The target is a GGDEF domain-containing protein: MSQQPVRISRQHWQALLAELEDARRQRHLVTYRALIERLKLPSPAMQILTAALEHLAALDAHADRPLRSALVISQGASRLPRPGFFECASRLGRFIGASDGFAAASWHAGEVARVFEFEYPEVP

The starting binder is a nanobody (VHH): QVQLVESGGGMVQPGGSLRLSCAASGFTFSDHPMSWVRRAPGKGPEWVSTILWSGSSTYYADSVKGRFTISRDNAKNTLYLQMNSLKPEDTALYYCARGFQFFIIEGEEYYWGQGTQVTVSS

In silico complex, binder last:
């Protein structure tokens, strides 16, 4: 990881959580690009977004909640998160398997279903 | 009140080892991820390592990966940093910090200790 901390404004962090909650309620997935554009994340936007999603995954895992970050997917035919998400989930003890195979796709579909059905607390 | 007290710093030759400790009090230690942050002379703070609640998940800055090992003992409310293969570039004031520290949400409160000095002479 970089030696310099990745920073996000409180406003952008809260907006990210709101976007994911909206996606959850509508039972939709959202792309990394769409989030960067809608939130107007500053450069380096992908680094900020991926760090924020890893942070959120750790918070969800600690509270025994499904990982909300599973709702964010790459553009393209696979409609899966970037490999870094699966590596993150593995580090958190929530996923076992190769990040780019059937196990990843199967587990991801299950996690998304769990996210859609879970009631998340509001985060100030 | 939240208190973080670092110890174990000192002078060491390049290639040497040190073990830092941080005694935590004033909060439920096991409810928080913990980090080490360092500040070299004339520079801003640099994130070094983070350990999650149970100790099973750890993160390292690229500059220390493979040389430093973060650990915690939740029964003793203590955070550790084992530093091996020390280099002059590791010379800094090392702070124990509550929270992730590799990812900062602006406007949130973050707690740091007073720091312990590590000096690697070349």
């Amino acid at each position: 990881m970089s030696q310099q901390p990745v920073r996000i404004s409180r406003q952008h962090w809260q907006a990210l959580l709101a976007e994911l909650e909206d996606a959850r309620r509508q039972r939709h997935l959202v792309t990394y690009r769409a989030l960067i554009e809608r939130l107007k994340l500053p450069s380096p936007a992908m680094q900020i977004l991926t760090a924020a999603l890893e942070h959120l995954a750790a918070l969800d895992a600690h509270a025994d909640r499904p990982l909300r970050s599973a709702l964010v997917i790459s553009q393209g035919a696979s409609r899966l998160p970037r490999p870094g998400f699966f590596e993150c989930a593995s580090r958190l003890g929530r996923f076992i398997g190769a990040s780019d195979g059937f196990a990843a796709a199967s587990w991801h579909a299950g996690e998304v279903a769990r996210v859609f059905e879970f009631e998340y607390p509001e985060v100030p | 009140q939240v208190q973080l007290v670092e110890s174990g710093g000192g002078m060491v030759q390049p290639g040497g080892s040190l073990r830092l400790s941080c005694a935590a009090s004033g909060f439920t230690f096991s409810d928080h991820p913990m980090s080490w942050v360092r500040r070299a002379p004339g520079k801003g703070p640099e994130w070094v390592s983070t350990i999650l609640w149970s100790g099973s998940s750890t993160y390292y800055a690229d500059s220390v990966k493979g040389r430093f090992t973060i650990s915690r003992d939740n029964a003793k409310n203590t955070l550790y940093l084992q530093m091996n293969s020390l280099k002059p570039e590791d010379t800094a004031l090392y702070y124990c910090a509550r929270g992730f520290q590799f990812f900062i949400i602006e406007g949130e409160e973050y707690y740091w200790g007073q720091g312990t000095q590590v000096t690697v002479s070349s």

The site combines the target's N-terminal segment, including a strand from Val6 to Ile8, with a helical surface bearing Trp13, His55, Ala58, His62 and Arg91. The binder's CDR3 pairs with the strand through backbone hydrogen bonds, while CDR2 lies against the helices. Numbering is sequential along each chain and follows no antibody scheme. All complexes here are modelled, and every outcome is a prediction drawn from them, not a measurement.

Problem: Binder Leu52, in CDR2, is mutated to Ile. How does this variant compare with the start?

Solution: The mutation is predicted to be tolerated. Leu52 only grazes target Ala58 and Leu92, and Ile makes no lasting contact, so little seems to be at stake. The starting binder remains the working design.

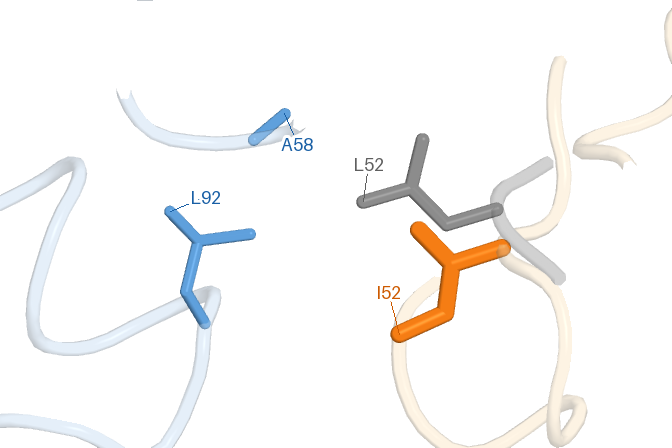
Leu52 to Ile, with the old side chain gray, the new one orange, and target Ala58 and Leu92 blue. Throughout, dashed lines are the polar contacts of just the one model drawn; a bond that most other predictions lack is treated as absent in the text.

Problem: What follows from mutating Phe100 to Asn in CDR3?

Solution: Computed binding goes up sharply, and this becomes the working design. Phe rests against target His55 and Ala58, whereas Asn hydrogen-bonds to His55, which suggests that this histidine prefers a compact polar partner. Framework contacts with the target's N-terminus also rearrange and may contribute.

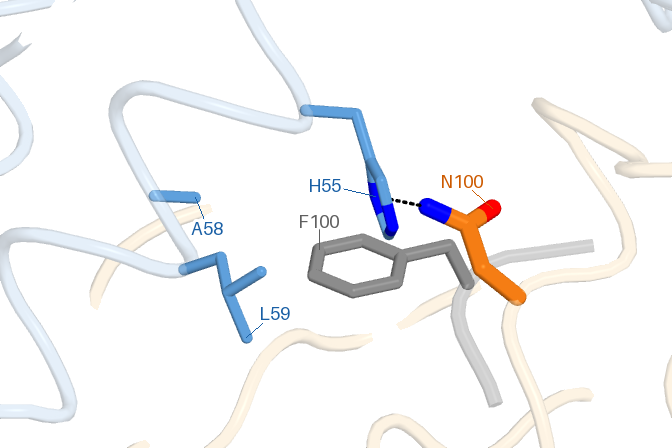
Phe100 to Asn, beside target His55, Ala58 and Leu59.

Problem: In CDR2, what is the effect of Trp53 to His?

Solution: It is predicted to be advantageous and is carried forward. His still touches target Ala58 and His62, though not Leu59, and binder Ser56 gains a hydrogen bond to the backbone of target Arg91. The smaller ring may let the loop settle more comfortably.

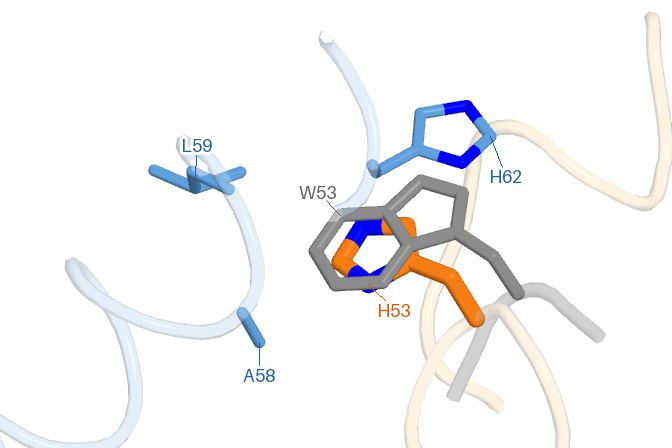
Trp53 to His, with target Ala58, Leu59 and His62.

Problem: How does Phe103 to Leu, in CDR3, fare?

Solution: The modelled interface deteriorates, so Phe stays. Its ring sits among target Val6, Ile8, Trp13, Ala51, Ala52 and His55. Leu is also hydrophobic but misses Val6 and Trp13, and probably fills this pocket less well.

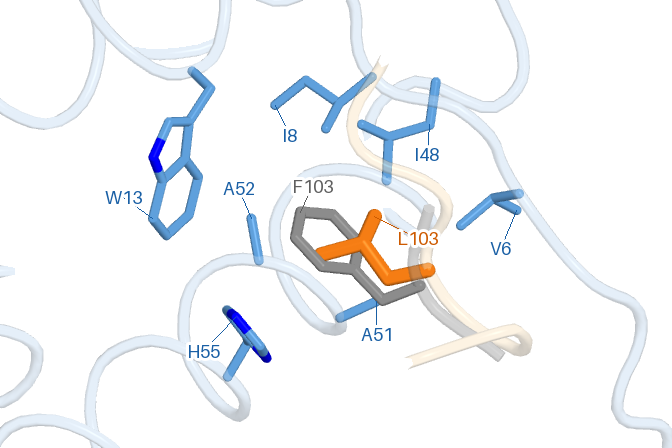
Phe103 to Leu, among target Val6, Ile8, Trp13 and His55.

Problem: What about Phe103 to Pro?

Solution: The predicted loss is large. The variant cannot be placed reliably on the target, so its contacts are unknown. Pro removes the aromatic ring and constrains the backbone, which could disturb the strand pairing on either side.

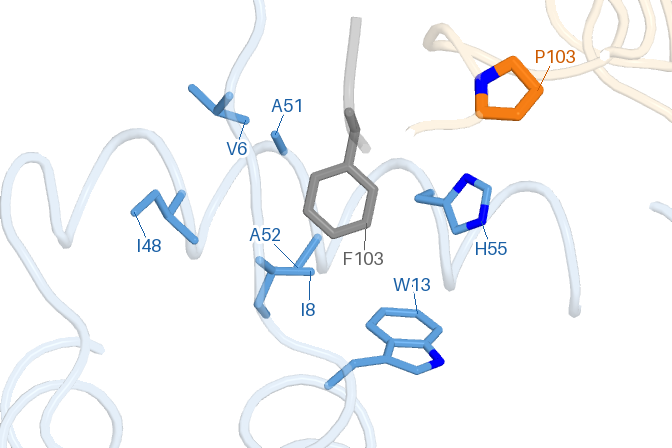
Phe103 to Pro, overlaid on the working design's pose, with target Val6, Ile8 and Trp13.

Problem: With His53 now present in the binder, what does Asn100 to Phe do?

Solution: It is predicted to diminish binding greatly. Packing against target His55 and Ala58 returns, but the hydrogen bond to His55 disappears. That polar contact appears to be worth more than added bulk, and Asn is retained.

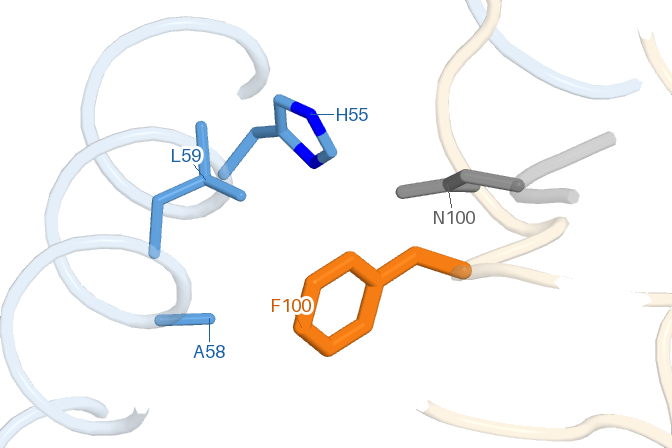
Asn100 to Phe, near target His55, Ala58 and Leu59.

Problem: How does the interface respond to Phe102 to Leu in CDR3?

Solution: Computed binding goes down. Leu keeps the backbone hydrogen bond to target Val6 and the contacts with Gln3 and Gln4, but loses Pro5. Aromatic rings often sit well against proline, a plausible reason why Phe keeps its place.

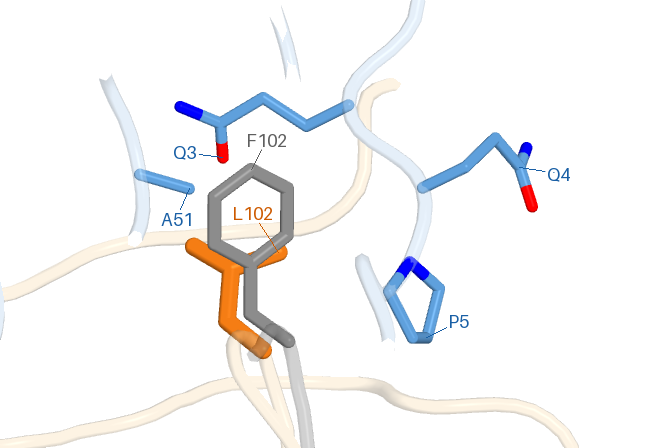
Phe102 to Leu, alongside target Gln3, Gln4 and Pro5.

Problem: In CDR2, what comes of Ser57 to Ala?

Solution: The mutation is predicted to be damaging. Ser hydrogen-bonds to target Arg91, while Ala merely leans on it, and a methyl group apparently cannot make up the difference. Binder His53 also loses touch with target Ala58.

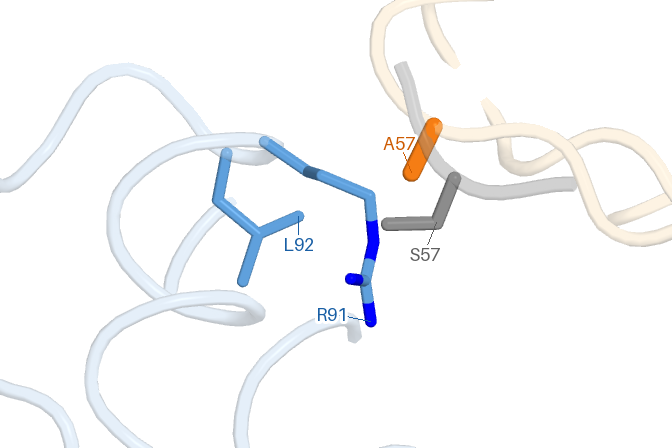
Ser57 to Ala, with target Arg91 and Leu92.

Problem: What happens when CDR3 Ile105 is mutated to Phe?

Solution: The modelled interface deteriorates severely. Ile nestles against target Ile8 and Trp13, and a rigid ring may be too bulky there. No dependable model of the bound variant emerges to confirm this.

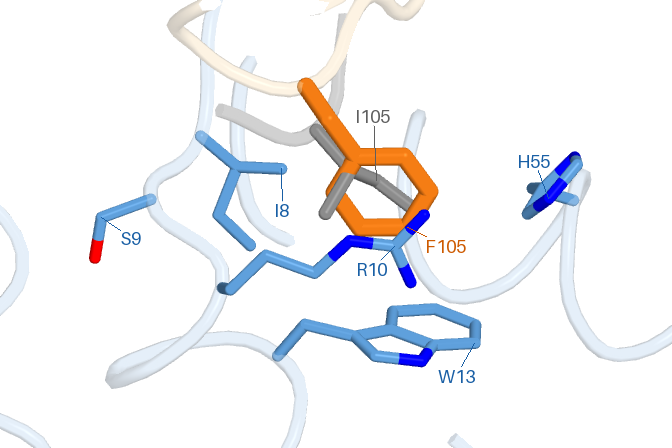
Ile105 to Phe, near target Ile8, Arg10 and Trp13.

Problem: Back in CDR2, how does Ser57 to Asp compare?

Solution: It brings a predicted loss. Asp replaces the hydrogen bond to target Arg91 with packing and a salt bridge, which looks attractive and does not explain the result. The salt bridge between binder Glu106 and target Arg7 disappears, perhaps offsetting any benefit.

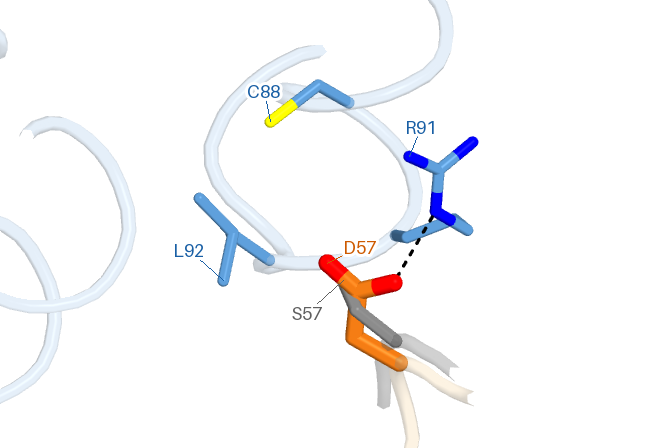
Ser57 to Asp, beside target Cys88, Arg91 and Leu92.

Problem: What is the outcome of Asn100 to Met in CDR3?

Solution: Computed binding goes down steeply, and the variant's placement is uncertain. Like Phe, Met is larger and largely nonpolar, so it is unlikely to replace the hydrogen bond from Asn to target His55.

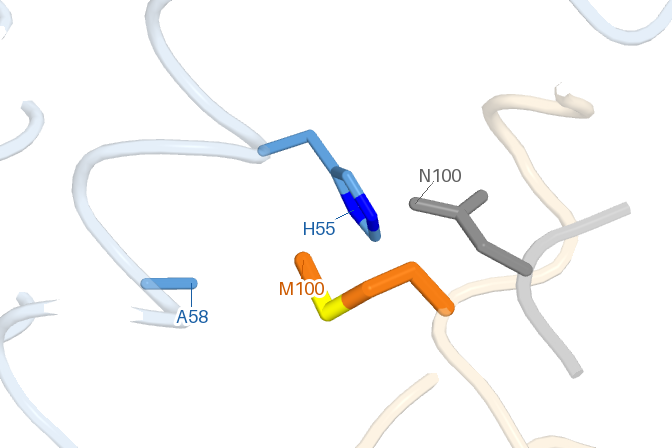
Asn100 to Met, with target His55 and Ala58.

Problem: Does Ile105 to Leu, an exchange of isomers in CDR3, matter?

Solution: It is predicted to diminish binding, and Ile stays. Leu keeps target Ile8 and Trp13 and even adds Arg10, so local contacts do not account for the loss. Altered branching may shift the binder, since its Glu106 loses the salt bridge to target Arg7 and its His53 leaves target Ala58.

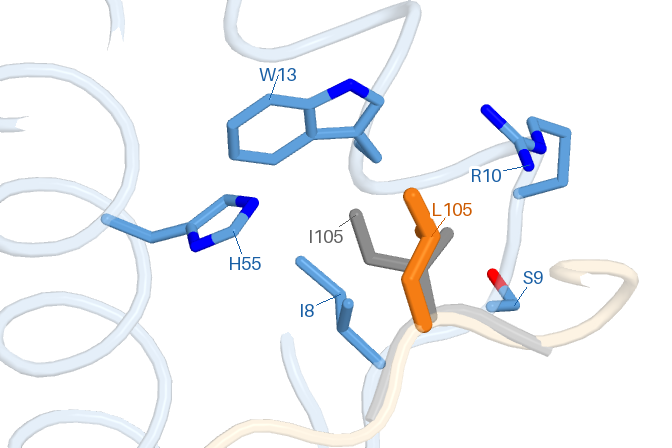
Ile105 to Leu, next to target Ile8, Arg10 and Trp13.

Problem: What does Ser57 to Leu do in CDR2?

Solution: It is predicted to boost binding and joins the working design. Leu gives up the hydrogen bond to target Arg91 but packs against Cys88, Arg91 and Leu92. This patch seems to reward a hydrophobic side chain with enough reach, which neither Ala nor Asp offers. Elsewhere, binder His53 gains target Leu59, and binder Phe103 loses target Val6.

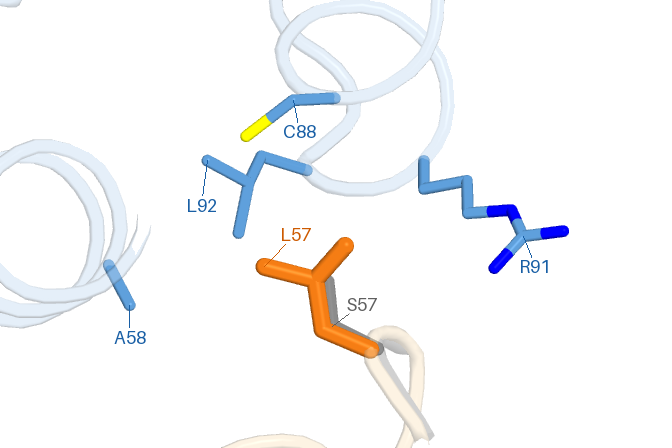
Ser57 to Leu, with target Cys88, Arg91 and Leu92.

Problem: How does His53 to Lys, in the same loop, turn out?

Solution: It is predicted to be highly damaging. His touches target Ala58, Leu59 and His62, but Lys keeps only His62. Hydrogen bonds from binder Asp31 and Asn100 to target His62 and His55, respectively, also vanish. A flexible, charged chain probably seats against this helix less well than a ring.

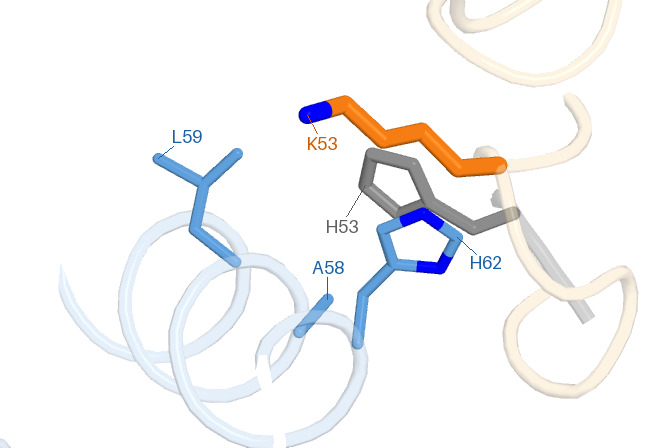
His53 to Lys, beside target Ala58, Leu59 and His62.

Problem: What results from Thr58 to Ile in CDR2?

Solution: Computed binding is essentially unchanged, and the working design keeps Thr. It only brushes target Arg91, and Ile finds no consistent partner, as expected of a peripheral position.

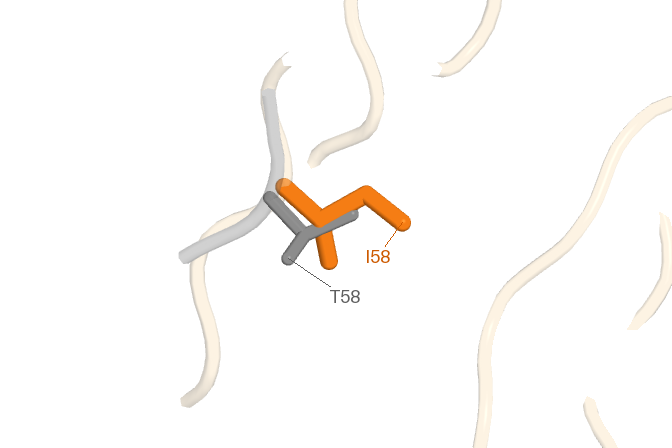
Thr58 to Ile, with no target residue near enough to be drawn.

Problem: With Leu57 now in the binder, how does Phe103 to Leu fare?

Solution: This time it is predicted to be tolerated, though it is not adopted. Leu again misses target Trp13 while keeping Ile8, Ala51, Ala52 and His55. Phe no longer touches target Val6 in this background, so there may be less to lose.

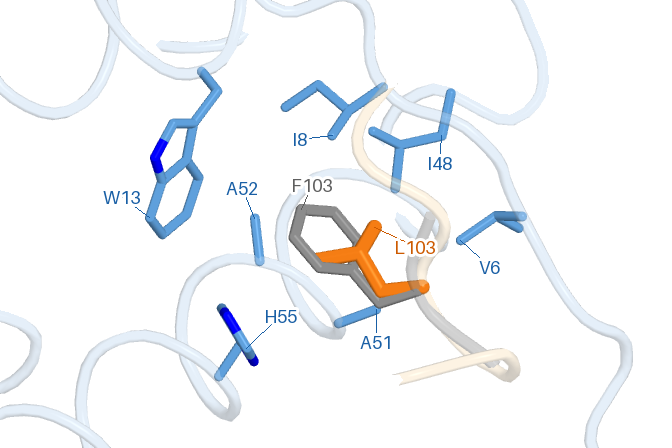
Phe103 to Leu, among target Ile8, Trp13, Ala51 and His55.

The best design combines Phe100 to Asn, Trp53 to His and Ser57 to Leu, giving a confidently modelled interface and a large predicted gain over the start: QVQLVESGGGMVQPGGSLRLSCAASGFTFSDHPMSWVRRAPGKGPEWVSTILHSGSLTYYADSVKGRFTISRDNAKNTLYLQMNSLKPEDTALYYCARGNQFFIIEGEEYYWGQGTQVTVSS

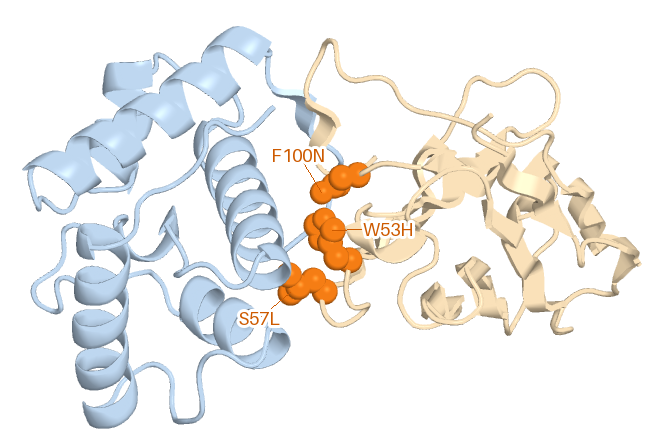
The final complex, with the target pale blue, the binder pale orange and the side chains that differ from the start as orange spheres.

Against this target, the predictions favor a CDR3 whose backbone pairs with target Val6 and Ile8, supported by hydrophobic side chains: Phe at 102, Ile at 105, and Phe at 103, where Leu is tolerated in only one of the backgrounds tried. Binder Glu106 and Glu108 add salt bridges to target Arg7 and Arg10. On the helices, the models prefer a small hydrogen-bonding residue at binder position 100 for target His55, a compact ring at 53 for target Ala58, Leu59 and His62, and a Leu-sized hydrophobe at 57 for target Cys88, Arg91 and Leu92. They disfavor bulky nonpolar residues at 100, Lys at 53, Ala or Asp at 57, Leu at 102, Pro at 103, and Phe or Leu at 105.